The chemical problem at this site on an ester cyclase from Actinomycetes was a mixed surface. Methionines, prolines and branched hydrophobic side chains, many in loops, lay among arginines and exposed backbone, all to be matched by a 71-residue minibinder. Every structure and binding outcome here was predicted by computer, not measured.

Target sequence: MTETRQNDIHQPLTRVQAAVNAGDLEAVLSLIDEVCAPDLVLHTPVPSSETGPALMKAVWITLMGAFPDLRVDTREVITEGDKTVYRNVVTGTHHGTYMGVPPTGRTVSYDEIFIVRVVDGKIAEVRGVVDTAAQMRQLGLIPAPHTPAGSTAPAAPARAAGSREAKE

Starting binder: SDEEERDRKAAKGLLKFLIKNFSKDMSKDELKDFRERLAKGDLDGMRYAIADIFAIMVAQGNIKFFIDLPN

Here is the predicted structure of the unmutated complex.
Amino acid sequence: MTETRQNDIHQPLTRVQAAVNAGDLEAVLSLIDEVCAPDLVLHTPVPSSETGPALMKAVWITLMGAFPDLRVDTREVITEGDKTVYRNVVTGTHHGTYMGVPPTGRTVSYDEIFIVRVVDGKIAEVRGVVDTAAQMRQLGLIPAPHTPAGSTAPAAPARAAGSREAKE
Amino acid sequence: SDEEERDRKAAKGLLKFLIKNFSKDMSKDELKDFRERLAKGDLDGMRYAIADIFAIMVAQGNIKFFIDLPN
Repeated sequence: MTETRQNDIHQPLTRVQAAVNAGDLEAVLSLIDEVCAPDLVLHTPVPSSETGPALMKAVWITLMGAFPDLRVDTREVITEGDKTVYRNVVTGTHHGTYMGVPPTGRTVSYDEIFIVRVVDGKIAEVRGVVDTAAQMRQLGLIPAPHTPAGSTAPAAPARAAGSREAKE
Repeated sequence: SDEEERDRKAAKGLLKFLIKNFSKDMSKDELKDFRERLAKGDLDGMRYAIADIFAIMVAQGNIKFFIDLPN
């Protein structure tokens, strides 16, 4: 574990993640205002009225609400030029509504990689990859390769498993 | 069982969310198929529909790896 503030200039997201791991949403929101450029570009596929730091706040509000024990464990940090790459493992227990899904009580553990561009000590841009398939499988929302939903029984009969085509 | 009903409710919630938020990224036939699987409501049918929607998003280069915000 690296010492506190040793990489603050090159790793501004680290402070936000520490506040997330402390479960301190007020601190998370305050830190986002401090460490993000006001014109932050956060890449997302969905149109939103929120931009910049407000968009990042909305993301953390959603995640910390859905997973009150959420932890972001940074496993690797690579800095080259104005970019810092984080490889994180995210864990949590699904106890709040998430993407229309009521709480399942299931746990998640999944990898993510973010590329963060830093200008004058502030986050200017974030893009990345999240292992969404692992998250969805662990929540029981997509099929397991060899185990039926619920993971407590042998494969369901073919007729009961339903058709890949929605007939009738 | 109680566990199966909880899982069905969860899959239904996500499938509804995905149809609502990504319908413009689906063909007319795909959207009809997903809506029919939602209406039928069987657990495995909905889980396969969810997986199919994610595969469509990946194939189009449209999947984003941040949590989508409600509109």

At the start, the binder's first helix laid Leu14 and Phe17 against target Met99 and paired Asp7 with target Arg106. Its third helix met the target's Gly140 to Pro143 loop.

## Step 1: A10L

The A10L mutant looked like a large step backward in predicted binding. Ala10, in the first helix, had grazed target Val101, Pro102, Thr104 and Leu141. Leucine pressed on the first three, but the binder shifted, suggesting too little room for a bulky side chain.

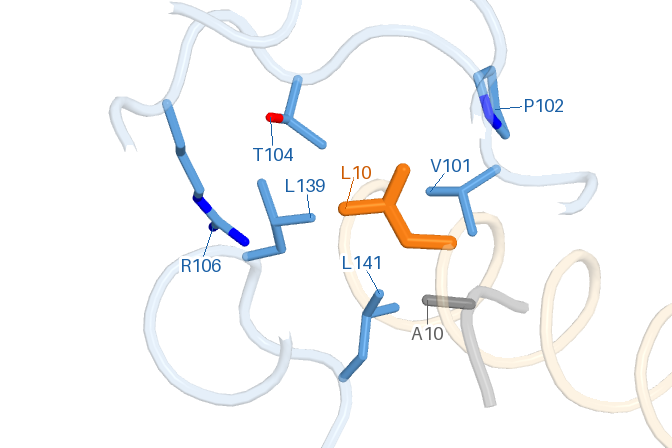
A10L near target Val101, Pro102 and Thr104, with the old side chain gray, the new one orange and target residues blue. These views use one predicted model apiece and draw its polar contacts as dashes; the discussion ignores those that don't recur across predictions.

## Step 2: L14R

For L14R, the predicted outcome was a large loss of affinity. Leu14 had nestled against target Met99, Val101 and Leu141. Arginine kept the last two and hydrogen-bonded to the backbone of Tyr98 and Met99 as the binder moved. Those bonds probably could not repay placing a charge in a hydrophobic patch.

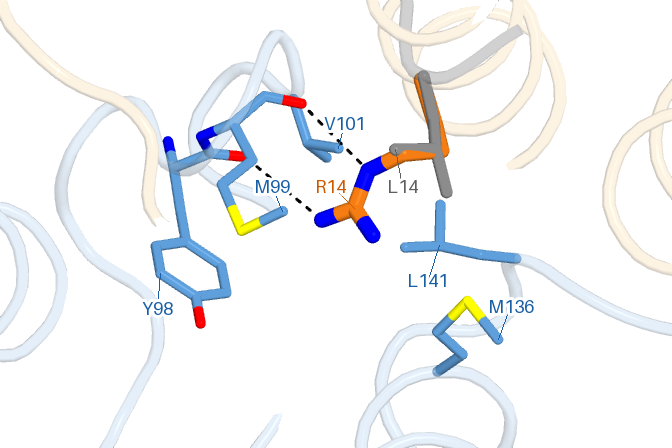
L14R among target Tyr98, Met99, Val101 and Leu141.

## Step 3: D68K

Predicted affinity following D68K was about that of the best design so far, still the starting binder. Asp68, in the C-terminal tail, had no lasting partner. Lysine only brushed target Thr44, Pro45, Thr62 and Tyr98 in a shifted pose, so the charge reversal apparently had little to act on.

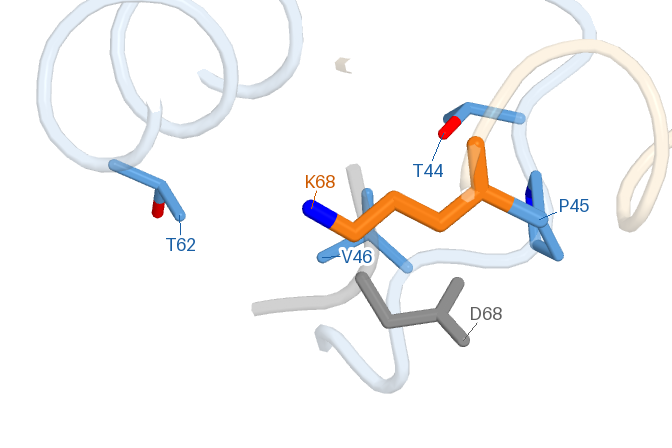
D68K near target Thr44, Pro45 and Thr62, with the old binder laid onto the new pose.

## Step 4: G13Y/F65Y/I67F

The G13Y/F65Y/I67F change was neutral for predicted binding. In the first helix, Tyr13 rested on target Val101 and Pro102, where glycine had skimmed Met99 and Gly100. In the tail, previously making only light contact, Tyr65 met target Pro45 and Val130, and Phe67 met Ala133. The binder moved, and the extra packing brought no net gain.

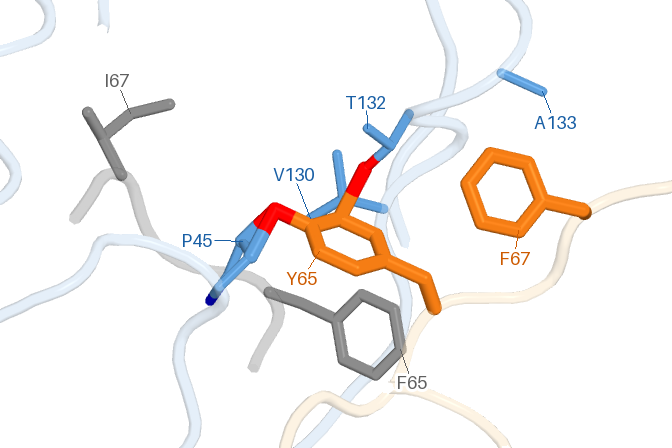
F65Y/I67F near target Pro45, Val130 and Ala133, with the old binder laid onto the new pose.

## Step 5: D33S

The D33S mutant looked like a wash in the prediction. The pose changed, but neither side chain at this second-helix position held on to the target, which probably explains the indifference.

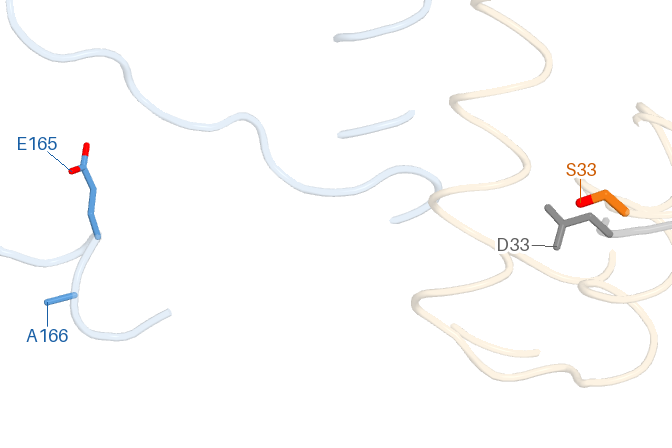
D33S with target Glu165 and Ala166.

## Step 6: I63P

For I63P, the predicted outcome was essentially unchanged affinity. Ile63 had made no consistent contact, and proline just reached target Thr44 and Pro45 after the binder shifted. The tail seemed to tolerate a stiffer backbone here.

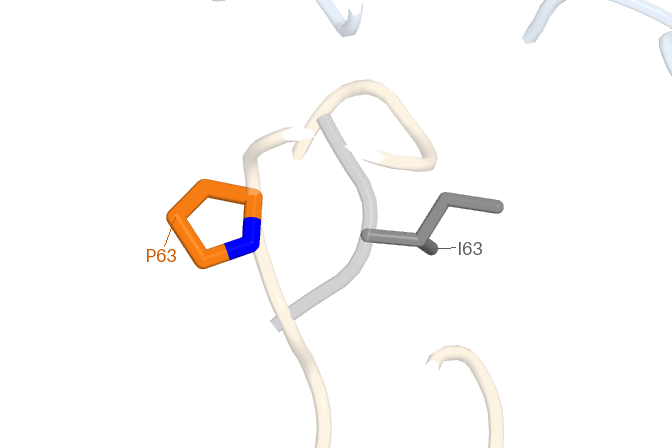
I63P, with the old binder laid onto the new pose and no target residue close enough to draw.

## Step 7: D7P/F17Y/K40R

Predicted affinity following D7P/F17Y/K40R fell sharply. Pro7 gave up the salt bridge to target Arg106 and may have distorted the first helix, since proline lacks a backbone NH. In the altered pose, Tyr17 kept target Met99 and added Pro47, while position 40 stayed out of contact. Proline was the likeliest cause, though it was not tested alone.

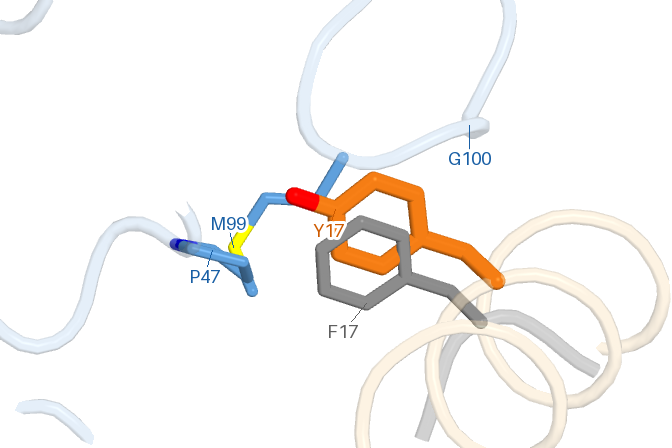
F17Y beside target Pro47, Met99 and Gly100.

## Step 8: A10S/R47G/F66Y

The A10S/R47G/F66Y change badly hurt predicted binding, leaving no reliable placement for the binder. Arg47, in the third helix, had hydrogen-bonded to the backbone of target Gly140 and lain along Leu141, Ile142 and Pro143. Losing that side chain plausibly mattered most, as Ala10 had made slight contact and Phe66 nothing steady, but the effects could not be separated.

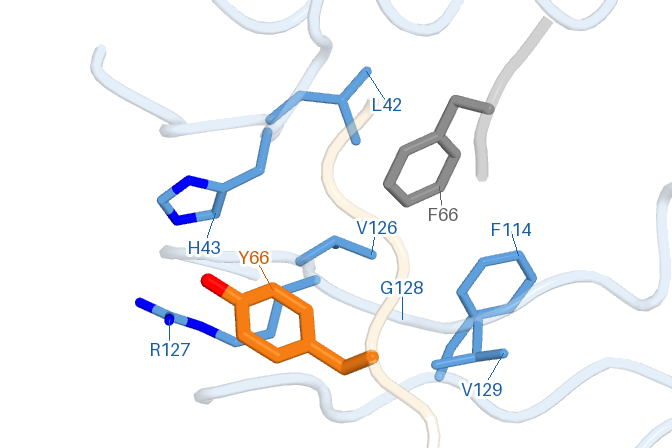
F66Y near target His43, Phe114 and Arg127, with the variant laid onto the earlier design's pose.

## Step 9: K24Q/I50N/F54I

The K24Q/I50N/F54I mutant looked like a major setback, with no trustworthy complex predicted. Lys24 had been free, but in the third helix Ile50 had covered target Ile142, and Phe54 had covered Thr132 and Met136. A polar amide and a smaller side chain may together have undone this hydrophobic face.

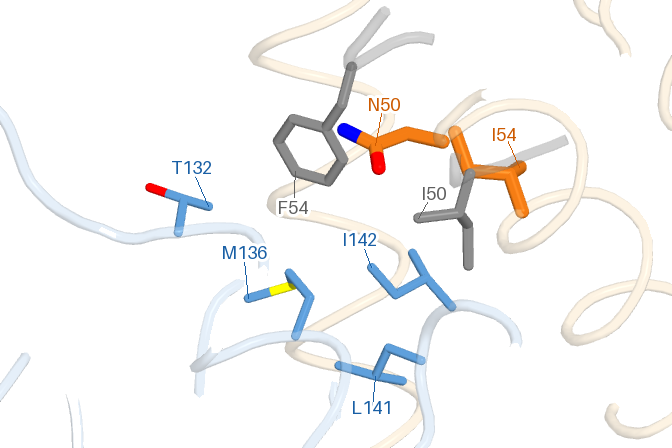
I50N/F54I near target Thr132, Met136 and Ile142, with the variant laid onto the earlier design's pose.

## Step 10: F17D

For F17D, the predicted outcome was a large loss of affinity, and the binder found no dependable pose. The ring of Phe17 had lain on target Met99. A short, charged aspartate presumably could not replace that nonpolar cover.

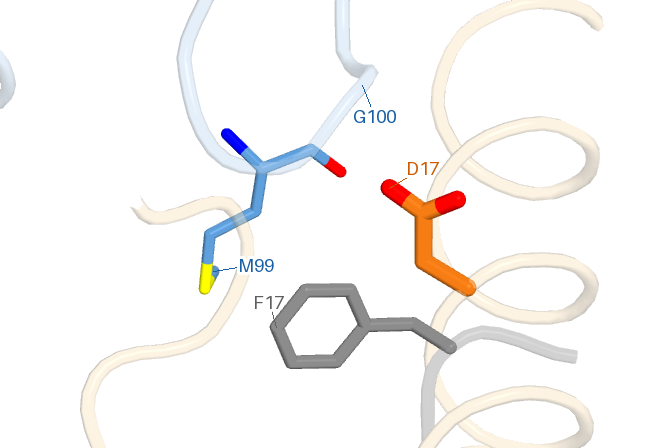
F17D beside target Met99 and Gly100.

## Step 11: M26L

Predicted affinity following M26L increased, making this the best design so far. Met26, in the loop after the first helix, had no stable contact, and leucine only grazed target Arg159. However, the pose changed: binder Asp25 gained a backbone hydrogen bond to Arg159, and binder Phe34 and Arg37 settled on target Pro157 and Pro154, respectively. The benefit was probably indirect, and M26L was carried forward.

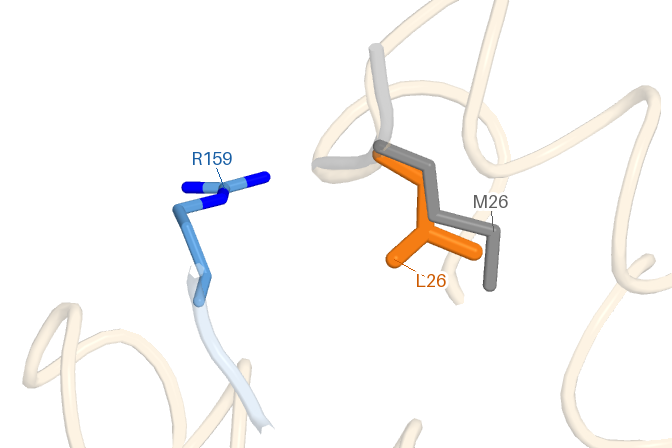
M26L beside target Arg159, with the old binder laid onto the new pose.

## Step 12: I67T

The I67T change was neutral for predicted binding relative to the M26L design. There, Ile67 had leaned on target Val129, whereas threonine lightly touched Asp131 and Ala133. Binder Phe65 gained target Thr132 while binder Leu69 lost Asp131, so the tail seemed to trade comparable contacts.

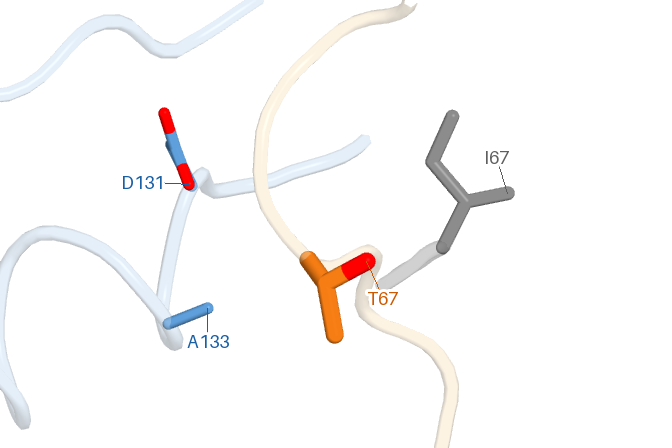
I67T near target Asp131 and Ala133, with the old binder laid onto the new pose.

## Step 13: R37K/K64I/F66Q

The R37K/K64I/F66Q mutant looked like a step backward in predicted affinity. Arg37, in the second helix, had lain on target Pro154 and hydrogen-bonded to the Ala155 backbone; lysine did neither. Position 64 stayed peripheral, and position 66 swapped target Thr132 for Val129. The shifted binder also lost its Asp25 and Glu30 links to target Arg159, so a looser grip on that region may explain the decline.

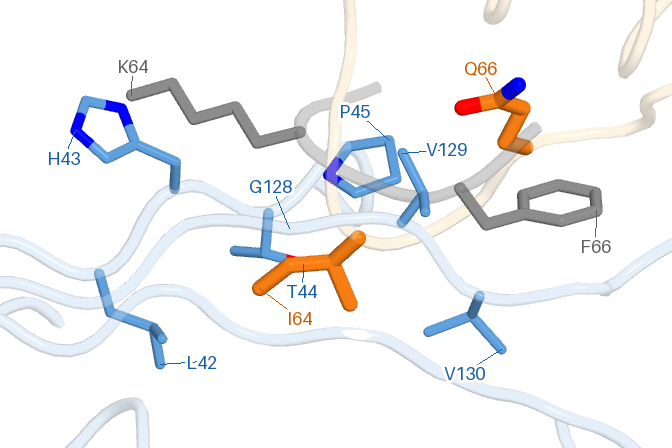
K64I/F66Q near target His43, Pro45 and Val129, with the old binder laid onto the new pose.

## Step 14: E3D/L14E/E30S

For E3D/L14E/E30S, the predicted outcome was a severe loss of affinity, without a credible pose. Glu3 and Glu30 had formed salt bridges with target Arg106 and Arg159, respectively. One was shortened and the other neutralized, while Glu14 brought charge to the Met99 patch. The result echoed L14R, although any of the edits could have contributed.

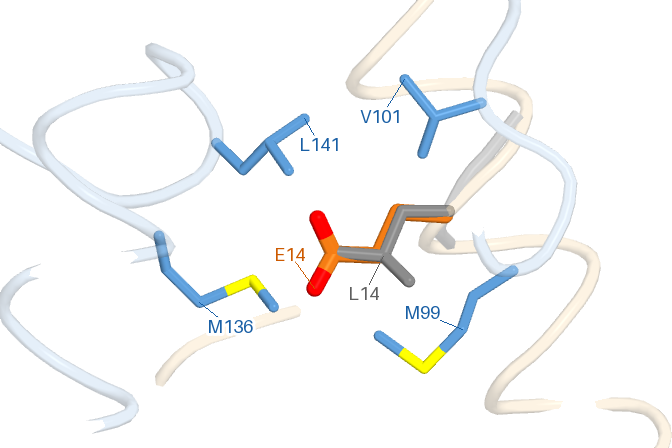
L14E among target Met99, Val101 and Leu141, with the variant laid onto the earlier design's pose.

## Step 15: K9R/E30K/F65H

Predicted affinity following K9R/E30K/F65H decreased. Arg9 touched target Pro102 less than lysine had, and position 65 moved from target Thr44 and Pro45 to Phe114 and Val130. Lys30 lost the salt bridge to target Arg159, and the binder contacts gained with M26L vanished too. Putting a positive charge toward that arginine was a plausible cause, though not an isolated one.

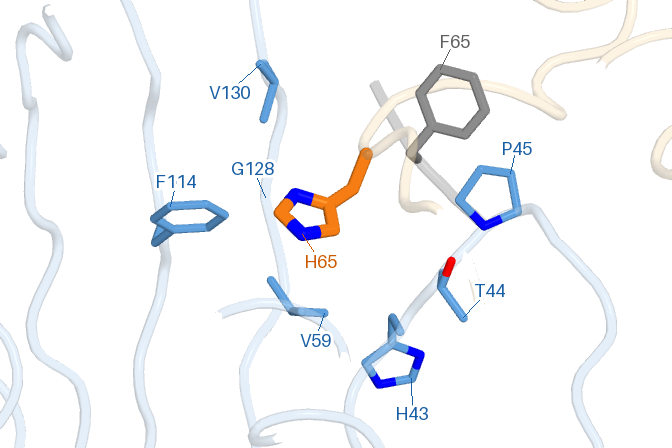
F65H near target Thr44, Pro45, Phe114 and Val130.

## Step 16: D52V/F65Y/L69V

The D52V/F65Y/L69V change greatly hurt predicted binding. Asp52, in the third helix, had paired with target Arg164 and touched Pro157 and Ala160. Valine kept none of this, and binder Phe34 and Arg37 lost their nearby contacts. In the tail, Tyr65 moved to target Val59, and position 69 left Asp131. The lost salt bridge may have released the target's proline-rich stretch.

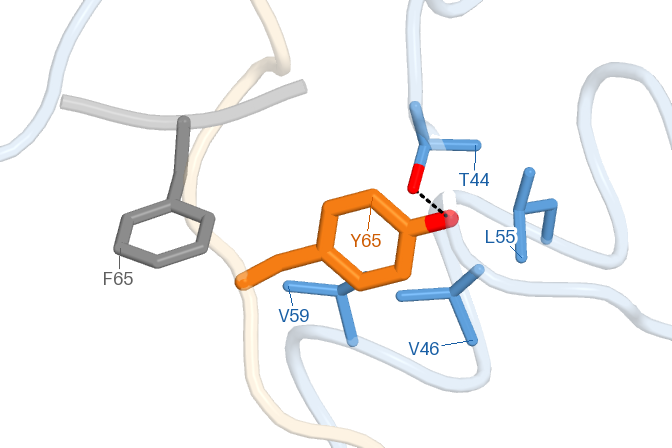
F65Y near target Thr44, Val46 and Val59, with the old binder laid onto the new pose.

## Step 17: R6L

The R6L mutant looked about even with the best design so far in predicted affinity. Both side chains at this first-helix position rested on target Thr104, suggesting that the contact needed no charge. The binder shifted, and its Ile67 and Leu69 lost target Val129 and Asp131 at no evident net cost.

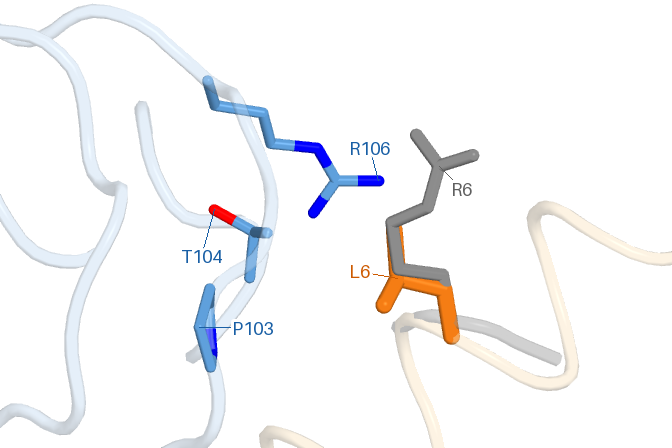
R6L near target Pro103, Thr104 and Arg106.

## Step 18: Q60S/K64E/F65Y

For Q60S/K64E/F65Y, the predicted outcome was a gain of affinity, and all three edits were kept. Lys64 had only skimmed target His43 and Thr44, whereas glutamate formed a salt bridge with Arg127. Position 65 moved from target Thr44 and Pro45 to Val129, and Ser60 touched Arg159 less than glutamine had. The new charge pair was an attractive explanation, but no variant isolated it.

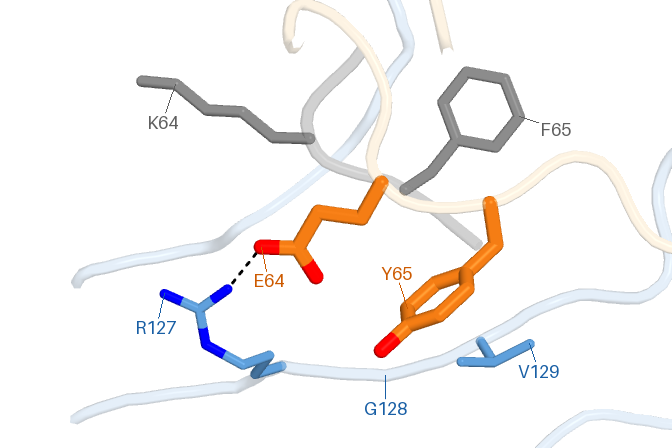
K64E/F65Y beside target Arg127, Gly128 and Val129, with the old binder laid onto the new pose.

## The resulting design

The best design overall was M26L/Q60S/K64E/F65Y. It had a confidently modelled interface and far better predicted binding than the starting binder.

Final binder: SDEEERDRKAAKGLLKFLIKNFSKDLSKDELKDFRERLAKGDLDGMRYAIADIFAIMVASGNIEYFIDLPN

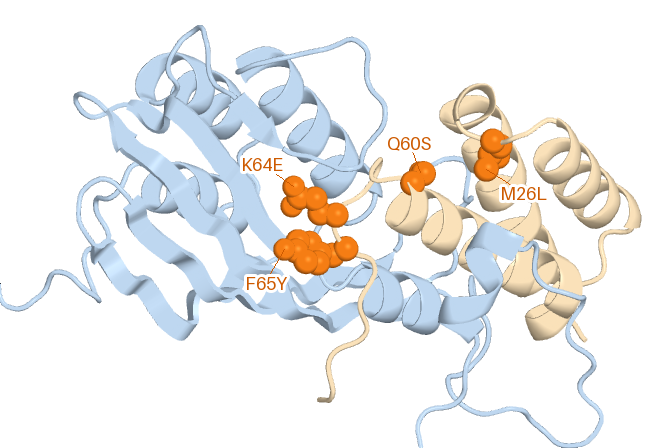
The whole final complex, with the target pale blue, the binder pale orange and side chains that differ from the start as orange spheres.

## What the predictions favored

The predictions favored hydrophobic side chains at binder positions 14 and 17 over target Met99, with a small residue at 10, as single edits most directly indicated. Leucine at 26 was preferred to methionine, apparently by helping Asp25, Phe34 and Arg37 engage the target from Pro154 to Arg159.

On the weaker evidence of combined edits and contacts, they favored Arg47 and nonpolar Ile50 along the target's Gly140 to Pro143 loop. Acidic binder residues suited the target's arginines: Glu3 and Asp7 for Arg106, Glu30 for Arg159, Asp52 for Arg164 and Glu64 for Arg127. Binder positions 6, 33, 63, 67 and 68 tolerated the substitutions tried.

The things to avoid were charge at 14 or 17, bulk at 10 and, more tentatively, proline in the first helix or removal of the arginines' acidic partners.